Substitutions in a nanobody designed against the GTPase HflX

Target, HflX from Bacillales (possibly a single domain): MSREQAILVGCQLAGVDDERFRYSMEELASLVATANGEVVAELTQKREAPHPATYIGKGKTEELAAIVKQLEPDVVIFNSELSPSQARNLTKMLGEVKVIDRTQLILDIFARRARSKEGKLQVELAQLEYMLPRLSGQGEALSRLGGGIGTRGPGETKLETDRRHIRRRIDDIKAELVRIAEHRGRYRERRQKTKRFKWRSSAIQTPANQRFSIG

Starting nanobody (VHH, 123 residues): QVQLQESGGGLVQAGGSLRLSCTTSGLISRIYELSWFRQAPGEEREFVGAILWDLPVTDYADSVKGRFTISRDNAKNTFYLQMNSLKTEDTAVYYCAAAAAGGRKNLGPTIYWGQGTQVTVSS

Predicted structure:
């Protein structure tokens, strides 16, 4: 129905000229469009290095918080990988709006196209492992915001947002992926033995089906 | 621009194995996903599998599930398609493709294709 609204945030660091930085922000906007979102604002800052607590400076974070309050976006997307502490701090300072980074956006795009059981498990695992250290507080705030860009699981499912449930789900996915790999190894080993009389097996199997669909 | 070069194709007997390589060059920082496709004579190009550029997350078509494996070597900017238990129906030209973030004039992804490498599986 309506597309999720996103605010993009980027820091132009030392050594990155204006053209390269502008192009990078355009690339992020393109990824949002690929994820079926709409960019409603962009906020940028020049800095020598990222602020260790908030990625952008304190004053710029306050400016962002005001824009978030005014525009009420569905998500704020940062044009760089955020450290776990940066992601947690920004979430708190921005009024518990959903905060994701470029990596989570790319995972979201991949998850929407995952089709096979194994592929869905693998992308869900990557999503949960990336998200877990970045959760703010005790995990409750994101449950109200789940199901959109950055918190969509494979097949349009919601990702778990409670830390204990996430850890349990990660363990379950890992166990299932091991079972899938073992089943494939045994099946192929049996067929190889009956065809060739030779003892040789490939124990490594990788999961999953996702169509790469490009416009 | 991004350039893709496939290699490793050839003739192999059914049941055998073959490893394809895809070397990337150019503006590779824009790439977020690499995919393999194949095209047999008279057929449409068919998805084979995909891997994220920076994460070991893969997906495969049902027709190759359990037989093919995609991996990467980021130090060499190279992705691989390991093909095991090959069948005659796997005969095709194999292409690697890269999805890159679009730019100002095109908000959708830009897709770059390699030239293809022939894989022929004889019975």
């Amino acid at each position: 129905m309506s597309r999720e609204q996103a605010i993009l945030v980027g820091c132009q660091l030392a050594g990155v000229d204006d053209e390269r930085f502008r192009y990078s922000m355009e690339e992020l906007a393109s990824l949002v469009a690929t994820a079926n979102g709409e960019v409603v604002a962009e906020l940028t800052q020049k800095r020598e290095a990222p602020h260790p607590a908030t990625y952008i400076g304190k004053g710029k974070t306050e400016e962002l918080a005001a824009i978030v309050k005014q525009l009420e976006p569905d998500v704020v997307i940062f044009n760089s990988e955020l450290s776990p502490s940066q992601a947690r701090n920004l979430t708190k300072m921005l009024g518990e709006v959903k905060v994701i980074d470029r990596t989570q956006l790319i995972l979201d795009i991949f998850a929407r196209r995952a089709r096979s059981k194994e592929g869905k498990l693998q992308v869900e695992l990557a999503q949960l492992e990336y998200m877990l250290p970045r959760l703010s507080g005790q995990g409750e705030a994101l449950s109200r915001l789940g199901g959109g860009i950055g918190t969509r699981g494979p097949g349009e499912t919601k990702l778990e947002t409670d830390r204990r449930h996430i850890r349990r789900r990660i363990d379950d996915i890992k166990a299932e992926l091991v079972r899938i790999a073992e089943h494939r190894g045994r099946y192929r080993e049996r067929r190889q033995k009956t065809k060739r009389f030779k003892w040789r097996s490939s124990a490594i199997q990788t999961p999953a089906n996702q169509r790469f669909s490009i416009g | 621009q991004v350039q893709l070069q496939e290699s490793g194709g050839g003739l192999v007997q059914a049941g055998g194995s073959l490893r394809l390589s895809c070397t990337t060059s150019g503006l590779i920082s824009r790439i977020y996903e690499l995919s393999w496709f194949r095209q047999a004579p008279g057929e449409e190009r068919e998805f084979v599998g995909a891997i994220l550029w920076d994460l070991p997350v893969t997906d495969y078509a049902d027709s190759v599930k359990g037989r093919f494996t995609i991996s990467r070597d980021n130090a060499k900017n190279t992705f691989y398609l390991q093909m095991n238990s090959l069948k005659t129906e796997d005969t095709a030209v194999y292409y690697c493709a890269a999805a890159a973030a679009g730019g100002r004039k095109n908000l959708g992804p830009t897709i770059y294709w390699g030239q293809g490498t022939q894989v022929t599986v004889s019975s």

The site considered here is mostly helical, spanning target residues Arg22 to Thr34 and Thr103 to Ala126, together with Arg184. Target residues Ala114 to Ser116 form a loop within it.

All structures and binding effects are computed; none is measured. Numbering is sequential along each chain and follows no antibody scheme. Substitutions always refer to the binder. Each mutant is made from, and compared with, the running best. Initially this is the starting nanobody, which cannot be placed on the target with confidence.

(1) In the p.Leu107Ser mutant, the bond with the target is predicted to be about as strong as in the running best. A hydrophobic CDR3 side chain becomes small and polar, but neither version docks reliably, so no contacts can be compared. The substitution is not retained.

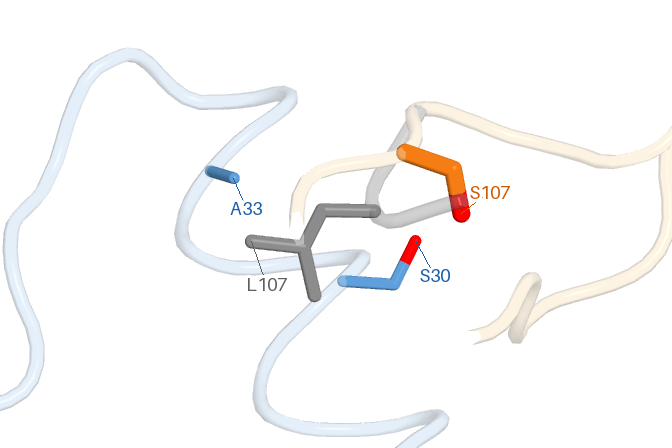
Close-up of p.Leu107Ser with target Ser30 and Ala33, showing the old side chain in gray, the new one in orange and target residues in blue. In every panel, a dashed line is a polar contact in that particular model; a bond that most other predictions lack is treated as absent in the text.

(2) Checked in silico, p.Ala99Gly with p.Lys105Ser looks like a downgrade. These CDR3 substitutions add backbone flexibility and remove a positive charge. The binding mode remains undefined, leaving the cause unknown, and both are dropped.

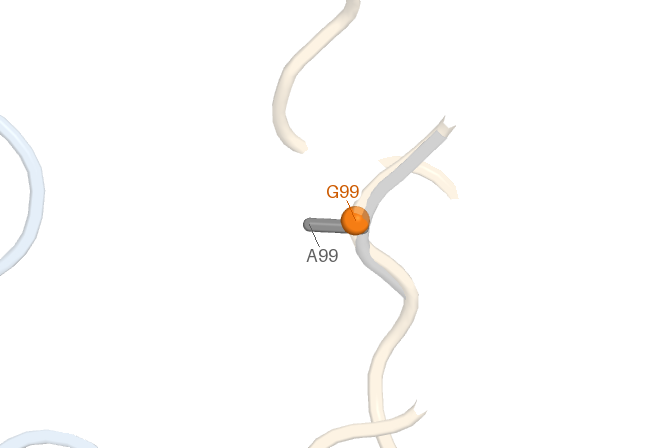
Close-up of p.Ala99Gly, with the earlier binder superposed on the mutant's pose and no target residue near enough to draw.

(3) With p.Asp59Ser, predicted binding worsens. This CDR2 position loses its carboxylate for a shorter, neutral hydroxyl side chain. No dependable pose shows what either residue touches, and the aspartate stays.

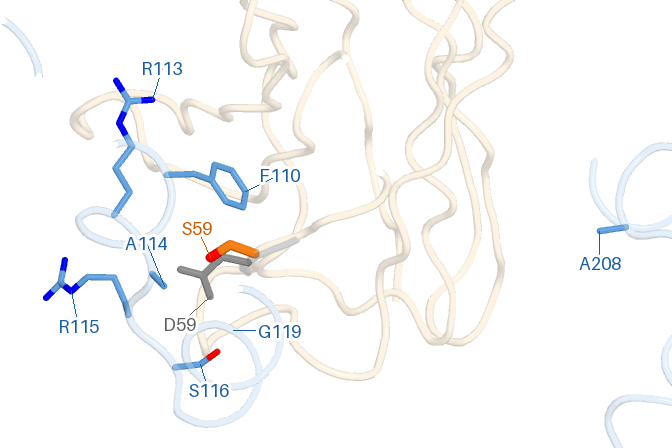
Close-up of p.Asp59Ser with target residues including Phe110, Arg115 and Ser116.

(4) In the p.Tyr32Met mutant, the modelled bond with the target is weaker than in the running best. A flexible thioether chain replaces an aromatic ring in CDR1. Ring shape or the hydroxyl may matter, although the placement is too uncertain to tell. The tyrosine is kept.

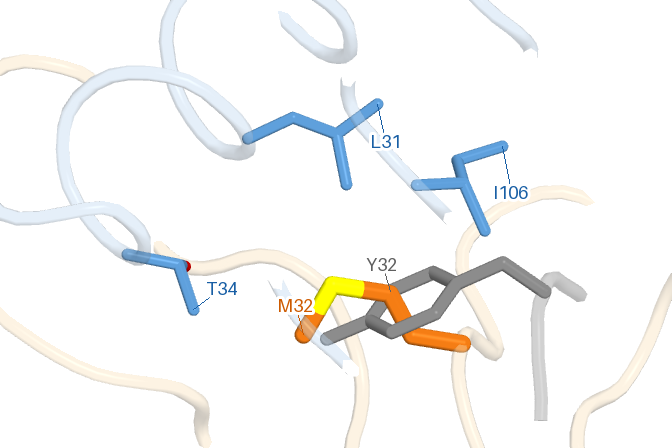
Close-up of p.Tyr32Met with target Leu31, Thr34 and Ile106.

(5) Evaluated in silico, p.Asp59Glu appears to be a step down. The CDR2 side chain keeps its charge and lengthens by a methylene group. There is still no trustworthy pose, but together with mutant 3 this suggests that both the carboxylate and its reach matter. The starting design remains the running best.

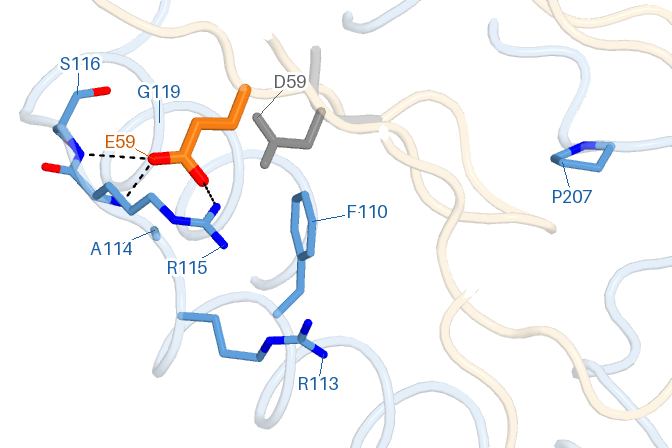
Close-up of p.Asp59Glu with target residues including Phe110, Arg115 and Ser116.

(6) For p.Tyr32Asp with p.Thr58Arg, binding is expected to worsen. An acid replaces the CDR1 ring, and a long basic side chain enters CDR2. With the complex still unresolved, neither can be singled out, and neither is adopted.

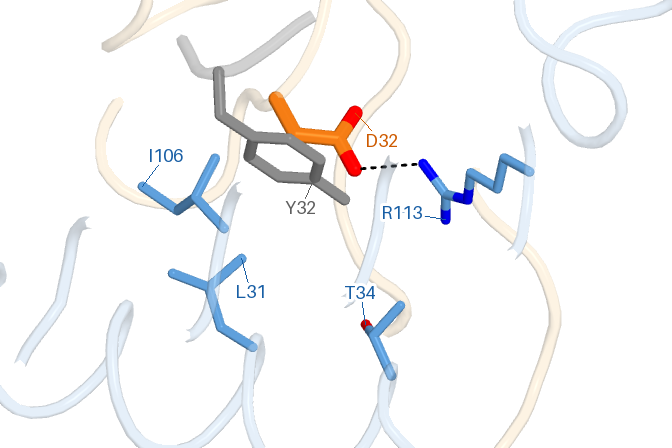
Close-up of p.Tyr32Asp with target Leu31, Thr34, Ile106 and Arg113.

(7) In the p.Pro109Glu mutant, the bond with the target is predicted to be far stronger than in the running best. A well-defined pose appears, in which this CDR3 glutamate rests against target Thr34 and forms a salt bridge with target Arg113. The charge pair plausibly anchors the loop, and removing the proline ring may also free its backbone to fit. This mutant becomes the running best.

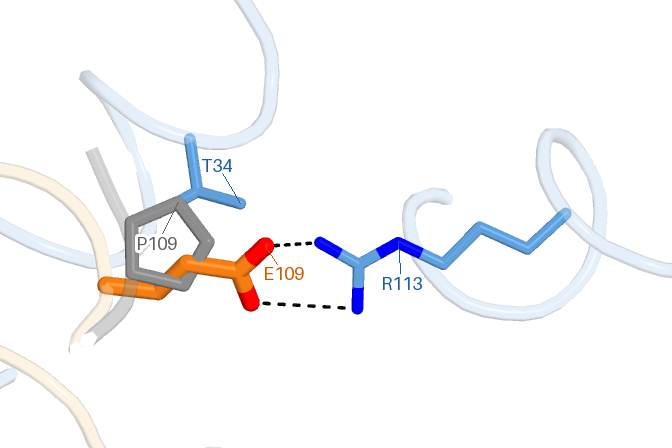
Close-up of p.Pro109Glu with target Thr34 and Arg113, the earlier binder superposed on the mutant's pose.

(8) In silico, p.Asn106Gln with p.Gly108Arg looks like a downgrade. In CDR3, residue 106 only grazes target Ser30 in either form. The glycine brushed target Ser30, Ala33 and Thr34, whereas the arginine hydrogen-bonds to target Asn36 and the Ala33 backbone but approaches the like charge of target Arg3.

The binder shifts, gaining a hydrogen bond from its Leu107 backbone to target Ser30. It loses the salt bridge from its Arg30 to target Glu27, and the packing of its Val57 and Leu107 on target Gln122 and Ala29, respectively. Repulsion and displacement may outweigh the new bonds. Both substitutions are discarded.

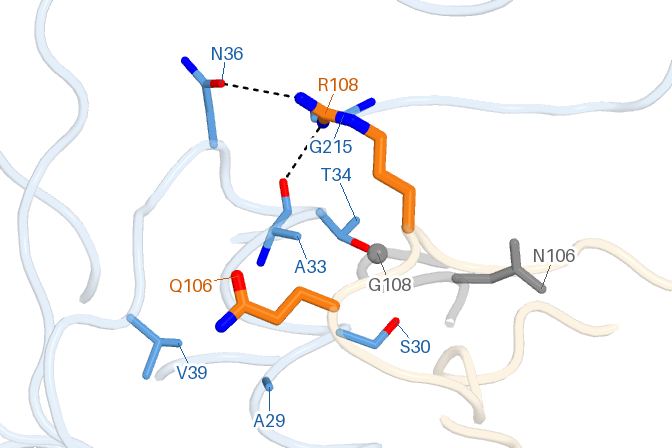
Close-up of p.Asn106Gln and p.Gly108Arg with target residues including Ser30, Ala33 and Asn36, the earlier binder superposed on the mutant's pose.

(9) With p.Thr58Ala and p.Leu107Arg, predicted binding improves. In CDR3, the arginine keeps the leucine's packing on target Ala29 and Ser30 and extends it to Ala33, as suits a long side chain lying along a helix. In CDR2, the alanine gives up the threonine's hydrogen bonds to target Gln122 and makes only glancing contacts.

As the pose adjusts, binder Leu55 settles on target Thr103 and binder Val57 loses its packing on target Gln122. The added packing may compensate for these losses, but credit cannot be divided between the substitutions. Both are carried forward.

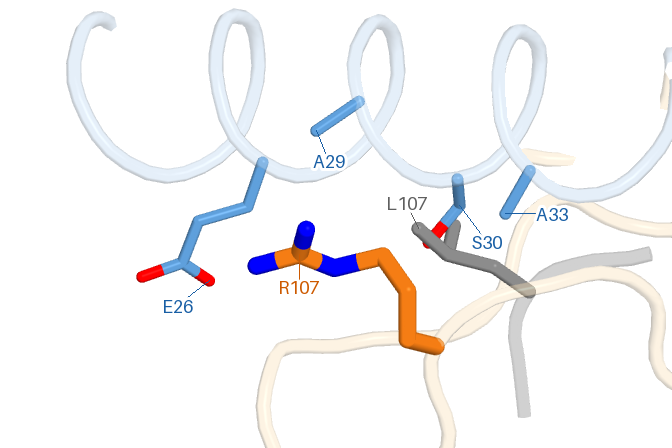
Close-up of p.Leu107Arg with target Glu26, Ala29, Ser30 and Ala33.

(10) In the mutant carrying p.Asn106Asp and p.Thr110Val, the computed bond with the target is stronger than in the running best. The pose shifts, yet neither new CDR3 residue touches the target consistently, and the asparagine's faint contact with target Ser30 disappears. The contacts do not explain the gain; an effect on loop shape or overall charge is possible. This mutant becomes the running best.

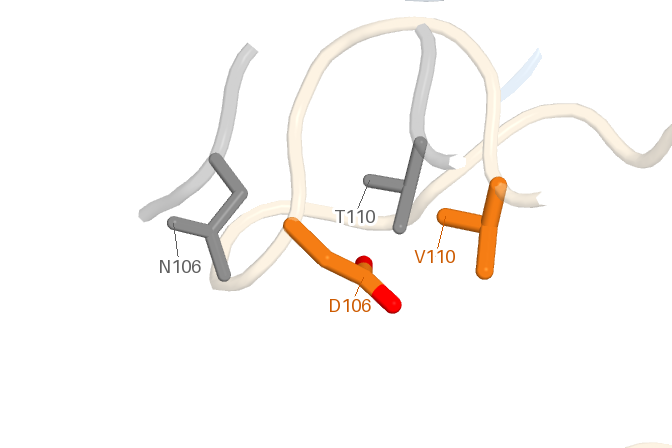
Close-up of p.Asn106Asp and p.Thr110Val, with no target residue near enough to draw.

(11) Assessed in silico, p.Ala99Lys with p.Asp106Arg looks like a major downgrade. Both add positive charge to CDR3. The lysine lies close to target Arg113, which the alanine only skimmed, while residue 106 still has no lasting contact. In the altered pose, binder Arg104 packs on target Glu26, but binder Glu33 loses its salt bridge with target Arg113. Repulsion at that arginine is a likely contributor. Neither substitution is kept.

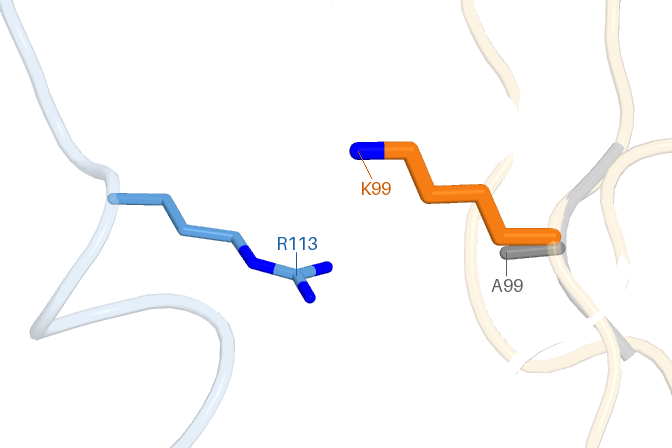
Close-up of p.Ala99Lys with target Arg113, the earlier binder superposed on the mutant's pose.

(12) For p.Tyr32Ser with p.Ile111Asn, predicted binding worsens sharply. The mutant no longer has a reliable pose. The CDR1 tyrosine covered target Leu31 and Ile106, a hydrophobic patch that serine is probably too small and polar to fill. The CDR3 isoleucine had no persistent target contact, although it may support the loop. The pair is rejected.

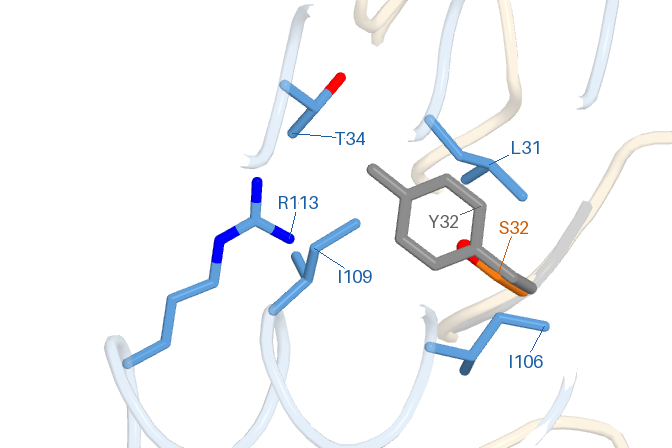
Close-up of p.Tyr32Ser with target residues including Leu31 and Ile106.

(13) In the mutant combining p.Leu34Phe and p.Val57Gly, the bond with the target is expected to be weaker than in the running best. CDR1 residue 34 stays off the interface. In the running best, the CDR2 valine packs against target Phe110, Gln122 and Val123, which glycine scarcely reaches.

The binder moves, bringing its Leu55 and Pro56 onto target Ile106 and Ala126, respectively, while its Leu52 leaves target Ile106. This rearrangement apparently fails to replace the valine's nonpolar bulk. The running best is unchanged.

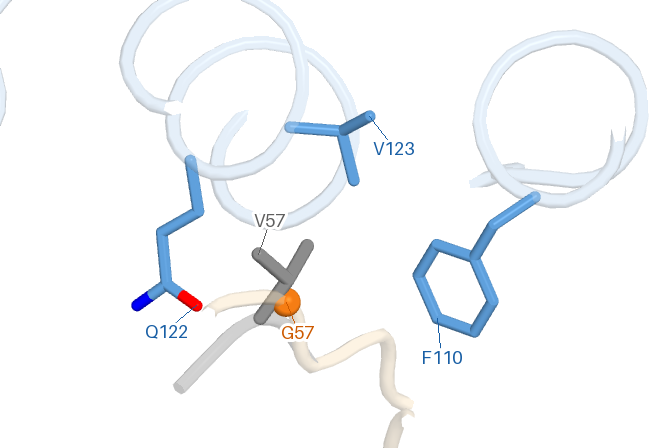
Close-up of p.Val57Gly with target Phe110, Gln122 and Val123, the earlier binder superposed on the mutant's pose.

(14) Checked in silico, p.Leu55Ala with p.Asp59Glu looks like a large step down. Both lie in CDR2, and the pose shifts. The alanine retains little of the leucine's packing on target Leu107. The glutamate preserves hydrogen bonds to the backbone of target Arg115 and Ser116, but loses the aspartate's additional bond to Ser116 and its packing on target Phe110. The shorter acid seems to fit this loop better, consistent with mutant 5, although the truncated leucine may also contribute. Both are dropped.

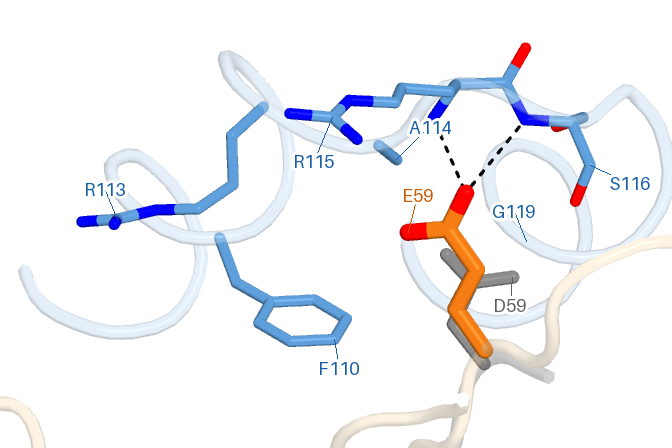
Close-up of p.Asp59Glu with target residues including Phe110, Arg115 and Ser116.

(15) With p.Arg107Leu and p.Glu109Asn, modelled binding worsens greatly. In CDR3, the restored leucine packs only on target Ser30, losing the arginine's hydrogen bond to that residue and its packing on target Ala29 and Ala33. The asparagine keeps a backbone hydrogen bond to target Thr34 but no longer packs on it, and the salt bridge with target Arg113 becomes a neutral hydrogen bond.

Binder Tyr32 also hydrogen-bonds to target Arg113 in the shifted pose. Given mutant 7, the missing charge pair probably matters, though it is not isolated here. Neither substitution is retained.

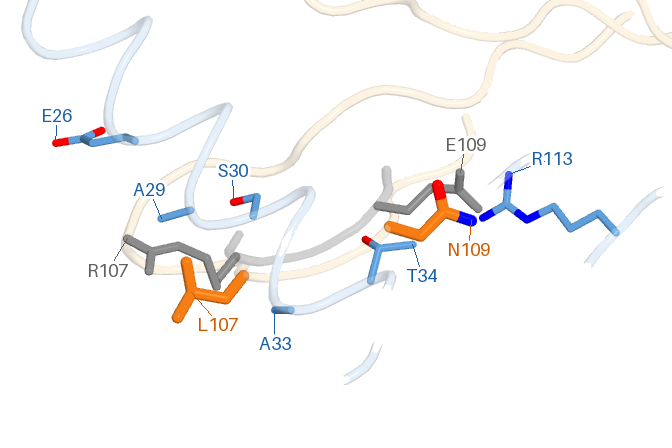
Close-up of p.Arg107Leu and p.Glu109Asn with target residues including Ser30, Thr34 and Arg113.

(16) In the mutant bearing p.Tyr32Leu and p.Gly102Asn, the predicted bond with the target is far weaker than in the running best. The placement becomes uncertain. Leucine, though hydrophobic, may not reproduce the CDR1 ring's fit against target Leu31 and Ile106. In CDR3, the glycine backbone hydrogen-bonded to target Ser30, a close approach that a side chain could obstruct. Either change could be responsible, and both are discarded.

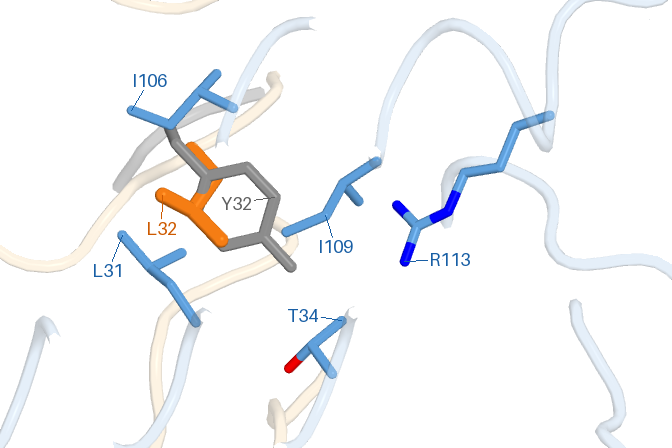
Close-up of p.Tyr32Leu with target residues including Leu31 and Ile106, the mutant superposed on the earlier design's pose.

(17) In silico, p.Ala58Pro with p.Ala97Asp appears to be a severe downgrade. No credible pose remains. The CDR2 alanine only brushed target Phe110, Gly119 and Gln122, and the alanine at the base of CDR3 had no stable contact, so lost contacts explain little. Proline may distort the strand between binder Val57 and Asp59, or aspartate may bury a charge within the nanobody. Both alanines stay.

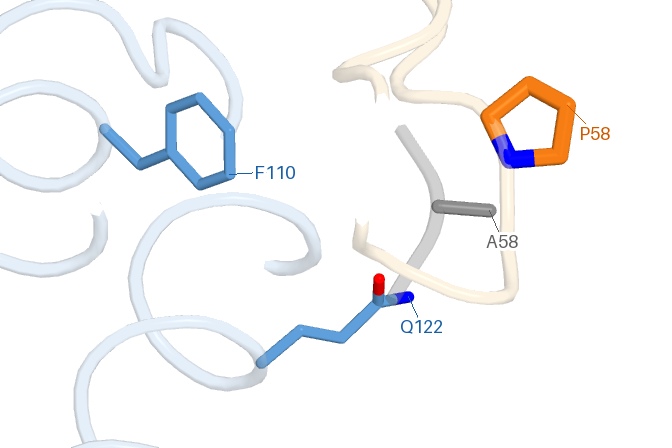
Close-up of p.Ala58Pro with target Phe110 and Gln122.

(18) For p.Lys105Arg with p.Ile111Glu, computed binding worsens markedly. Neither CDR3 position engages the target consistently, before or after. However, the pose shifts: binder Arg107 loses its packing on target Ala29 and Ser30, and the backbone of binder Gly108 loses its hydrogen bond to target Ser30. Binder Arg30 gains packing and a hydrogen bond with target Tyr23. The effect seems indirect, perhaps through a reshaped CDR3, and the pair is not adopted.

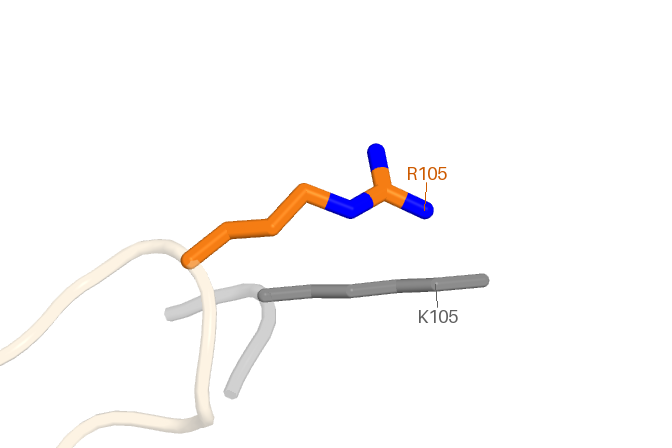
Close-up of p.Lys105Arg, with no target residue near enough to draw.

The best design overall is mutant 10, which carries p.Thr58Ala, p.Asn106Asp, p.Leu107Arg, p.Pro109Glu and p.Thr110Val. It has a confidently modelled interface and is predicted to bind far better than the starting nanobody.

Final sequence: QVQLQESGGGLVQAGGSLRLSCTTSGLISRIYELSWFRQAPGEEREFVGAILWDLPVADYADSVKGRFTISRDNAKNTFYLQMNSLKTEDTAVYYCAAAAAGGRKDRGEVIYWGQGTQVTVSS

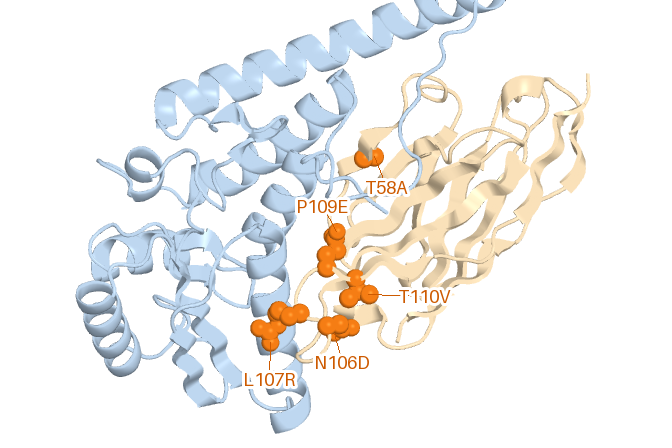
The whole final complex, with the target in pale blue, the binder in pale orange and side chains that differ from the start as orange spheres.

Against this target, the predictions favor acidic binder residues around target Arg113. Binder Glu109, the only substitution to improve predicted binding on its own, forms a salt bridge there, as does binder Glu33. The neighboring target loop, at Arg115 and Ser116, is best served by aspartate at binder position 59, in preference to serine or glutamate.

The predictions also favor hydrophobic cover of the helices. Binder Tyr32 lies on target Leu31 and Ile106, and every mutant replacing it fares worse. Binder Leu52, Leu55 and Val57 together cover target Ile106, Leu107, Phe110 and Val123. Around target Ser30, the preferred arrangement has glycines at binder positions 102 and 108, offering backbone hydrogen bonds, and a long, hydrogen-bonding arginine at 107.

The models argue against adding positive charge near target Arg113 or Arg3, shrinking the hydrophobic CDR2 side chains, and placing proline at binder position 58 or polar residues at the CDR3 base (97 and 111). These cautions are inferences from paired substitutions, whose individual effects remain unresolved.